Researcher: The target is a DUF4124 domain-containing protein from Pseudomonadaceae: MRILLLLACCGLSLPLQAEIYRWVDANGQVHFGERPRPGAETVEVRPQVIERDQRMRDGEADMQRLYEVRTAEREQRNAQLAERRRQQNARCQQLQQRLADFQRRTYWYEEDAQGRQVEVSPARVREAEAAVRQQIAEQC

The starting nanobody, numbered sequentially like the target, is: QVQLVESGGGLVQAEGSLRLSCLVSGDTSNYPYMGWYRQAPGKQREFVARISYYGFLLYADSVRGRFTISKDNSKKTLYLQMGSLQPEDTAVYYCRLKTSSDYWGQGTQVTVSS

Folding the sequences together gives this model.
Amino acid sequence: MRILLLLACCGLSLPLQAEIYRWVDANGQVHFGERPRPGAETVEVRPQVIERDQRMRDGEADMQRLYEVRTAEREQRNAQLAERRRQQNARCQQLQQRLADFQRRTYWYEEDAQGRQVEVSPARVREAEAAVRQQIAEQC
Amino acid sequence: QVQLVESGGGLVQAEGSLRLSCLVSGDTSNYPYMGWYRQAPGKQREFVARISYYGFLLYADSVRGRFTISKDNSKKTLYLQMGSLQPEDTAVYYCRLKTSSDYWGQGTQVTVSS
Repeated sequence: MRILLLLACCGLSLPLQAEIYRWVDANGQVHFGERPRPGAETVEVRPQVIERDQRMRDGEADMQRLYEVRTAEREQRNAQLAERRRQQNARCQQLQQRLADFQRRTYWYEEDAQGRQVEVSPARVREAEAAVRQQIAEQC
Repeated sequence: QVQLVESGGGLVQAEGSLRLSCLVSGDTSNYPYMGWYRQAPGKQREFVARISYYGFLLYADSVRGRFTISKDNSKKTLYLQMGSLQPEDTAVYYCRLKTSSDYWGQGTQVTVSS
């Protein structure tokens, strides 16, 4: 059991060399492959041709990776901007609701340190309303 | 859940100043009451200051005029600016957030030497 797992992990992952073999099957069709076979011939490829074809494929893969990275970065930035807008809108809605409450209600009450309801003086109400108006002007 | 972390405590000479900070792990703009309490050695914890949802401020008589509570929603931080500090202000200062649940920080030590 242990020997089987080791063979499965180690032997199949090694990269093959870049040699290409050519052979003809029983039907007369020509095949190309990377595995050596009886009767297969090594295809000689001029170094300039091999290098140029690899450079073309490598360049296309690099451009694809670049597009994927830039697309992911743009999507992430857009998601972050959208989240900031939602948070700002929520804060602005809360501030506008508080301002509307100040404009609707004449008498204000709050709990004191003992939990008793006490009236908030008009001066303190005016100060609190002014602070909300300033926050709206600054953040909205 | 909500976590509160106080900082800014330390040793200061009488008549000196300190600013305490309370970093909140949630949005502070929606909480009904946020405040500061303190506990001196051998004494019960006592109210210092609070700010309500609508911005109404309340101070203990012993600190009115010397301390200022404020909050900065963009930094998720509650502040206590303490001025004209006296030895009687020596205590562990706790940040409190009162909702349907009651949240407390770990406390920060303030020591005022004569």

Modeller: All the structures and outcomes here are computed predictions, with no experimental check.

Researcher: In the binder's CDR2, R50 forms a salt bridge with target E110 and hydrogen-bonds to the E111 backbone. Binder Y54 lies against target R98, D101, F102 and W108, hydrogen-bonding to D101. Is R50F/Y54F good or bad for binding?

Modeller: Bad, by prediction, and the variant has no reliable pose. Phenylalanine cannot replace either side chain's polar bonds, but the pair doesn't show which loss matters.

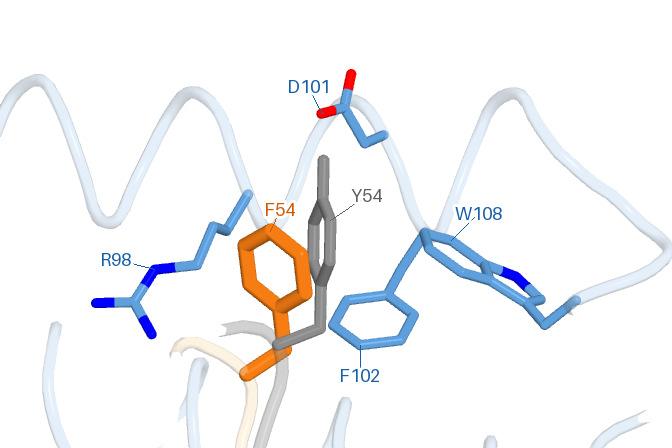
Y54F on the parent's pose near target R98, D101, F102 and W108, with the old side chain gray, the new one orange and the target blue. Only one of the repeated predictions is pictured each time, with dashes for its possible hydrogen bonds; some don't hold up in repeat predictions, and the text doesn't count them.

Researcher: Binder Y53 rests on target R98 and bonds to it through its backbone. Binder F56 nestles among target F102, W108, V120, V125 and A128. Does Y53E/F56D make a better, worse or equivalent binder?

Modeller: A worse one is predicted, with no dependable placement. Putting aspartate in that hydrophobic patch is probably costly, though Y53E may contribute.

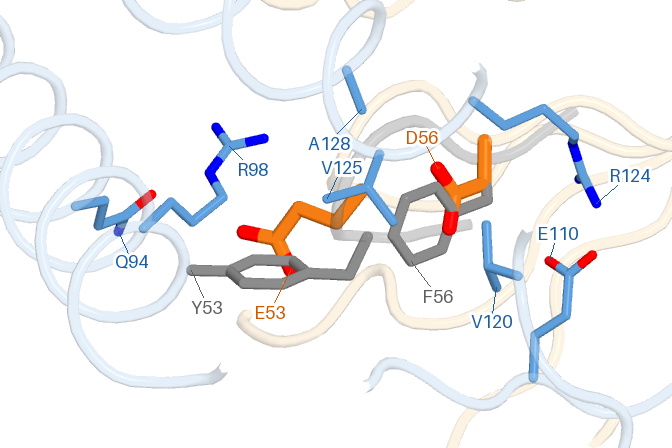
Y53E/F56D on the parent's pose, with target residues including R98, V120, V125 and A128.

Researcher: Next to F56, binder L57 makes a backbone hydrogen bond to target R124. Is F56Y/L57E an upgrade over the parent?

Modeller: No, it's a predicted downgrade, and the pose is uncertain. The added hydroxyl may suit the nonpolar patch poorly, or the glutamate may be responsible.

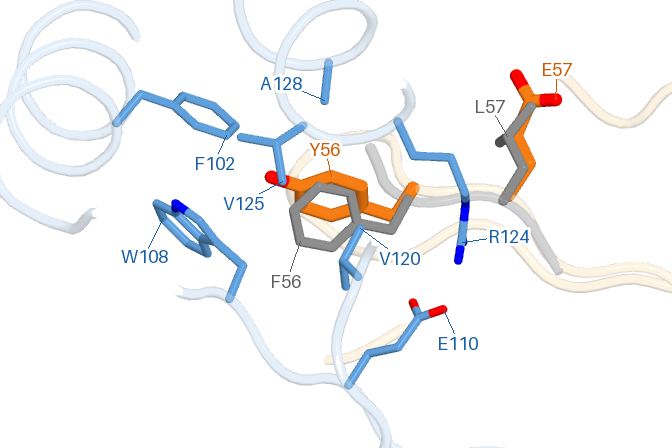
F56Y/L57E on the parent's pose, with target residues including F102, W108 and R124.

Researcher: Is L57I, at that same backbone contact, good or bad?

Modeller: Neither, in the prediction, so the parent stays. I57 keeps the bond to target R124, which plausibly doesn't depend on a leucine side chain.

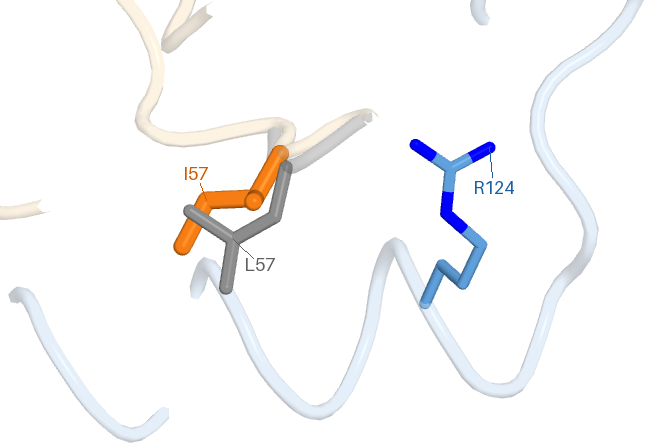
L57I beside target R124.

Researcher: How would you rate Y54I, which replaces the binder ring lying against target R98, D101, F102 and W108?

Modeller: As a worse binder by prediction, with no convincing pose. Isoleucine is hydrophobic, but it probably cannot cover the surface that a broad, flat ring does.

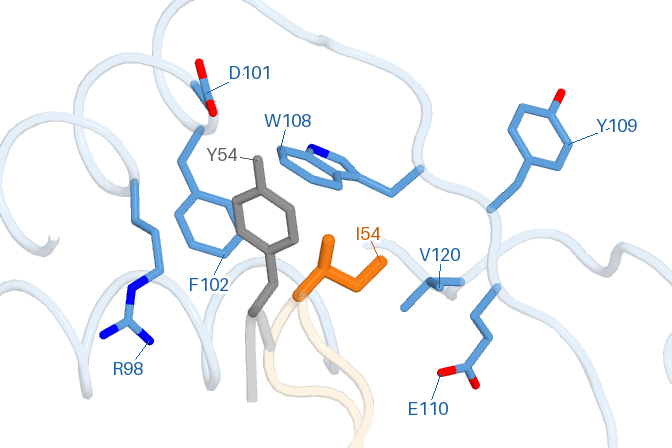
Y54I on the parent's pose, with target residues including R98, D101, F102 and W108.

Researcher: Binder Y53 touches target R98 and bonds to it by the backbone. Is Y53F an upgrade?

Modeller: No, a downgrade is predicted, and the binder finds no settled position. The contacts don't explain it, since both ring and backbone remain.

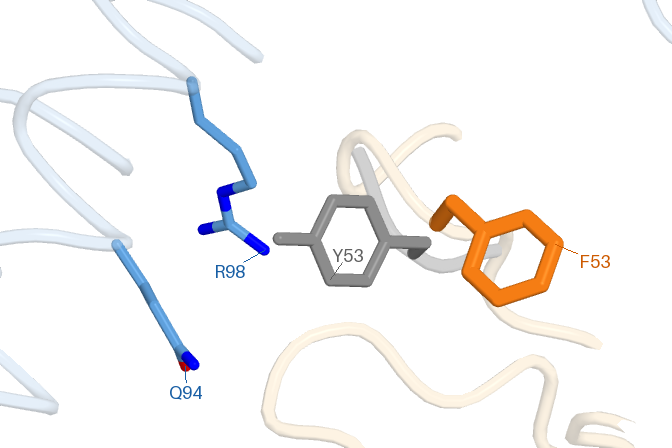
Y53F with target Q94 and R98.

Researcher: Y54F alone removes the binder hydroxyl that can bond to target D101. Good or bad?

Modeller: Neither: predicted binding is about level, and the parent is kept. The pose shifts, though. F54 lies against target F102, W108, V120 and A128, with a backbone bond to R98, while binder F56 leaves F102 and W108.

Binder Y53 trades its packing on target R98 for a hydrogen bond to D101, and binder Y33 and S52 meet target E111 and E110, respectively. This rearrangement may compensate for the hydroxyl. It also suggests that R50F, alone or in combination, hurt the earlier pair.

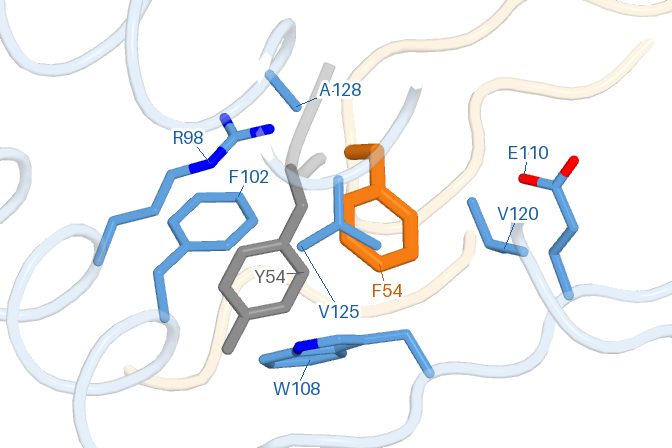
Y54F with target residues including R98, F102, W108, V120 and A128.

Researcher: Back at the binder's contact with target R98, is Y53P better, worse or equivalent?

Modeller: Worse, as modelled, with no trustworthy pose. Proline restricts the backbone and lacks an amide hydrogen, so it may distort the loop.

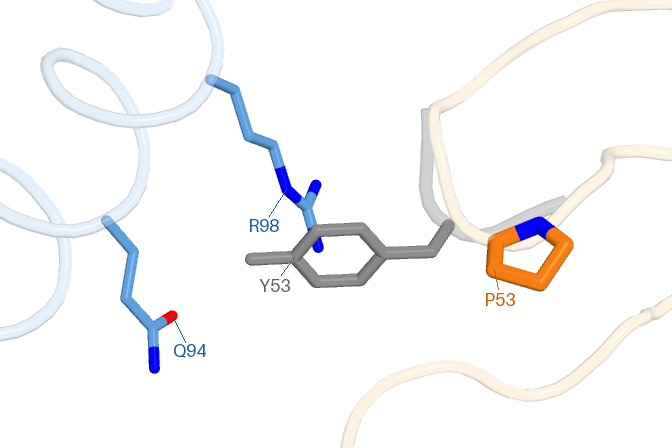
Y53P with target Q94 and R98.

Researcher: Y53Q puts a flexible, polar side chain at that contact. Is it an upgrade?

Modeller: No, it's a predicted downgrade, again without a clear placement. The position seems sensitive, for reasons the contacts don't reveal.

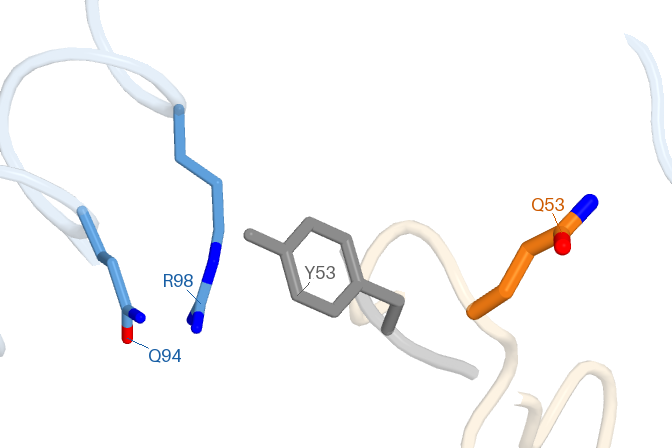
Y53Q with target Q94 and R98.

Researcher: In CDR1, binder S29 hydrogen-bonds to target Q94. Is S29T good or bad?

Modeller: Neither is predicted, and it isn't carried forward. T29 bonds to target Q94 through its backbone, and the extra methyl apparently adds little.

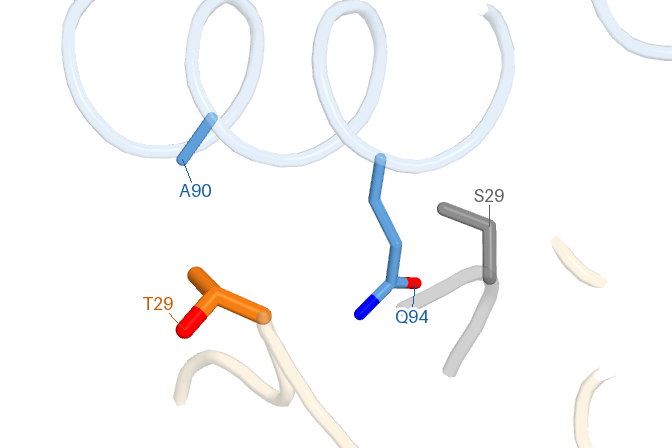
S29T near target A90 and Q94, with the old binder laid onto the new pose.

Researcher: Binder P32, also in CDR1, has no steady contact with the target. How does P32K compare?

Modeller: It's a better binder in the prediction and becomes the parent. K32 makes no lasting contact either, so the interface doesn't explain the gain. An effect on loop shape is only a guess.

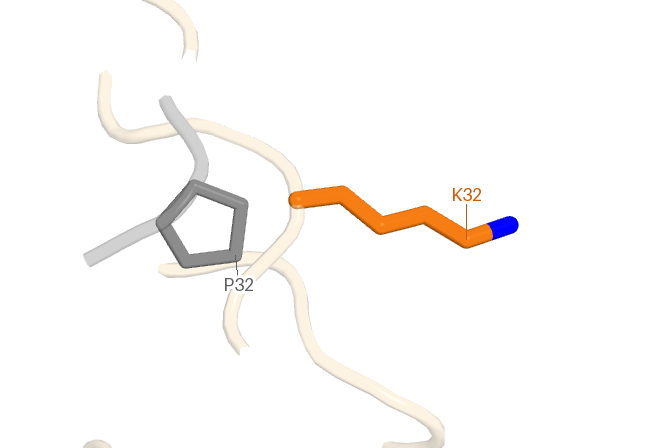
P32K, with no target residue close enough to draw.

Researcher: Is L57N, at the binder's backbone bond to target R124, an upgrade over this parent?

Modeller: No, it's a predicted sideways move, so leucine stays. N57 retains the bond. With both isoleucine and asparagine tolerated, the backbone seems to be what counts.

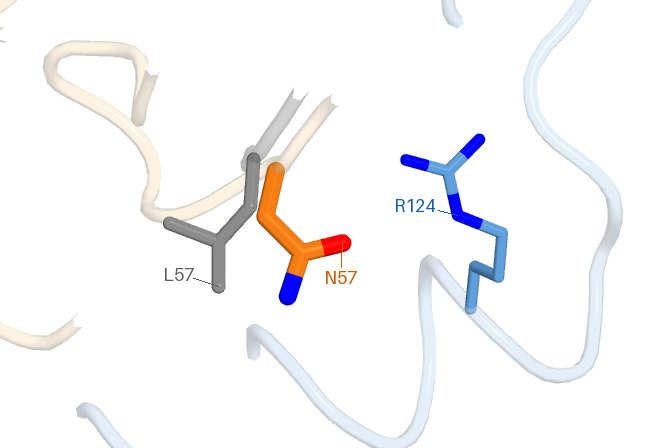
L57N beside target R124.

Researcher: Binder G55 sits between the CDR2 rings Y54 and F56, with no consistent target contact. Is G55Y good or bad?

Modeller: Good, by a large predicted margin, and it joins P32K in the parent. Y55 lies against A128, A131, V132 and Q135 on a target helix. The small alanines probably leave room for a ring to cover nonpolar surface that glycine cannot reach. Elsewhere, binder D72 gains a hydrogen bond to target Q139, and binder S74 loses contact with target R91.

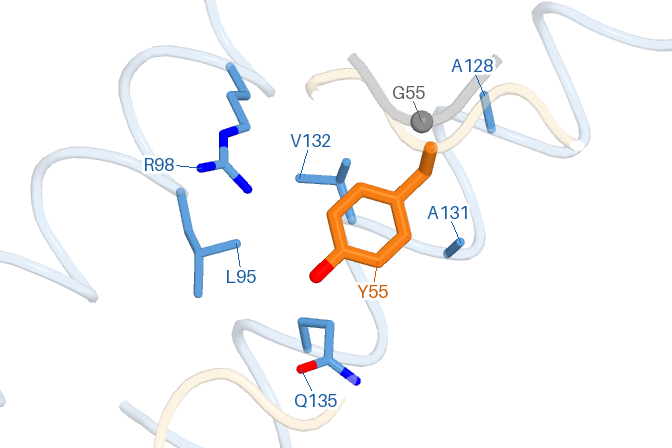
G55Y with target residues including A128, A131, V132 and Q135.

Researcher: Binder S52 has no regular contact with the target in this parent. Is S52N better, worse or equivalent?

Modeller: Predicted to be worse. N52 only grazes target E110. The larger side chain might crowd the loop, but so faint a contact gives no clear explanation.

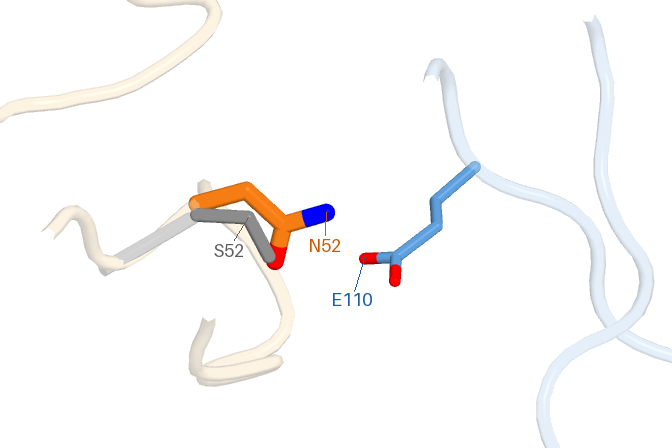
S52N beside target E110.

Researcher: Binder R50 now bonds to the target's E111 backbone, and binder Y55 covers target A128, A131, V132 and Q135. Is R50H/Y55T an upgrade?

Modeller: No, it's a large predicted downgrade. H50 hardly reaches target E111, and T55 just brushes A128 and A131. Binder Y33 picks up packing and a hydrogen bond with target E111, and binder F47 meets target A113, but the bond from binder D72 to target Q139 goes. Both replacements are probably too short, though their effects can't be separated.

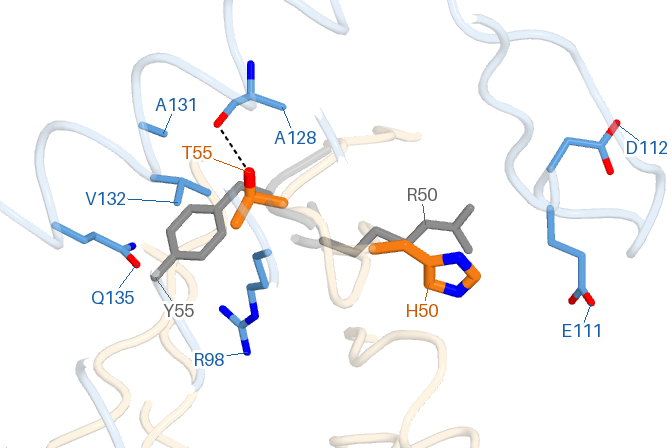
R50H/Y55T with target residues including E111, A128, A131, V132 and Q135.

Researcher: Binder Y53 rests on target R98 and hydrogen-bonds to it, while binder L58 has no stable contact in this parent. Is Y53D/L58M good or bad?

Modeller: Good, the prediction says, and both substitutions are kept. D53 has a backbone bond to target R98, and M58 settles against target E110 and D112, although binder D72 loses its bond to target Q139.

Flexible methionine may fit that stretch of strand better. Aspartate may suit the nearby positive arginine, but no salt bridge appears. Neither substitution can take the credit alone, although position 53 evidently can do without a ring in this setting.

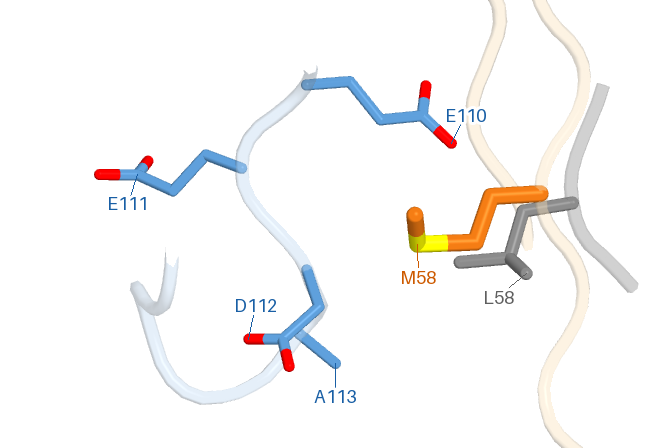
L58M with target E110, E111, D112 and A113.

Researcher: Which design comes out best overall?

Modeller: The one carrying P32K/Y53D/G55Y/L58M. It is predicted to bind far better than the start, with moderate confidence in the interface. Its sequence is: QVQLVESGGGLVQAEGSLRLSCLVSGDTSNYKYMGWYRQAPGKQREFVARISDYYFLMYADSVRGRFTISKDNSKKTLYLQMGSLQPEDTAVYYCRLKTSSDYWGQGTQVTVSS

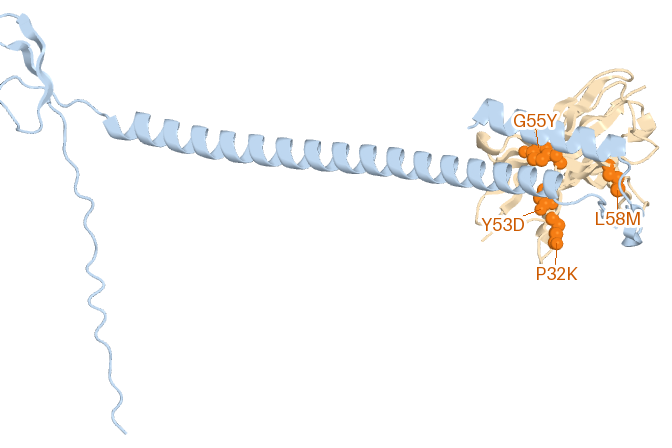
The final complex, with the target pale blue, the binder pale orange and the side chains that differ from the start as orange spheres.

Researcher: So what does this target want from a binder?

Modeller: The predictions favor three adjacent aromatic residues in CDR2. Binder Y54 covers target R98, D101, F102 and W108, and F56 fills the hydrophobic patch of target F102, W108, V120, V125 and A128. Binder Y55, the strongest single substitution, ends up against target A131, V132 and Q135.

Around that core, they favor a long arginine at binder position 50 to reach the target's E111 backbone, and backbone bonds from binder positions 53 and 57 to target R98 and R124. Position 57 accepts leucine, isoleucine or asparagine. They also favor D53 together with M58, and K32 despite its lack of direct contact.

They disfavor isoleucine at binder position 54, asparagine at 52, and phenylalanine, proline or glutamine at 53. Replacing R50, shrinking Y55 and making F56 more polar also look risky, though the evidence for each comes from paired substitutions.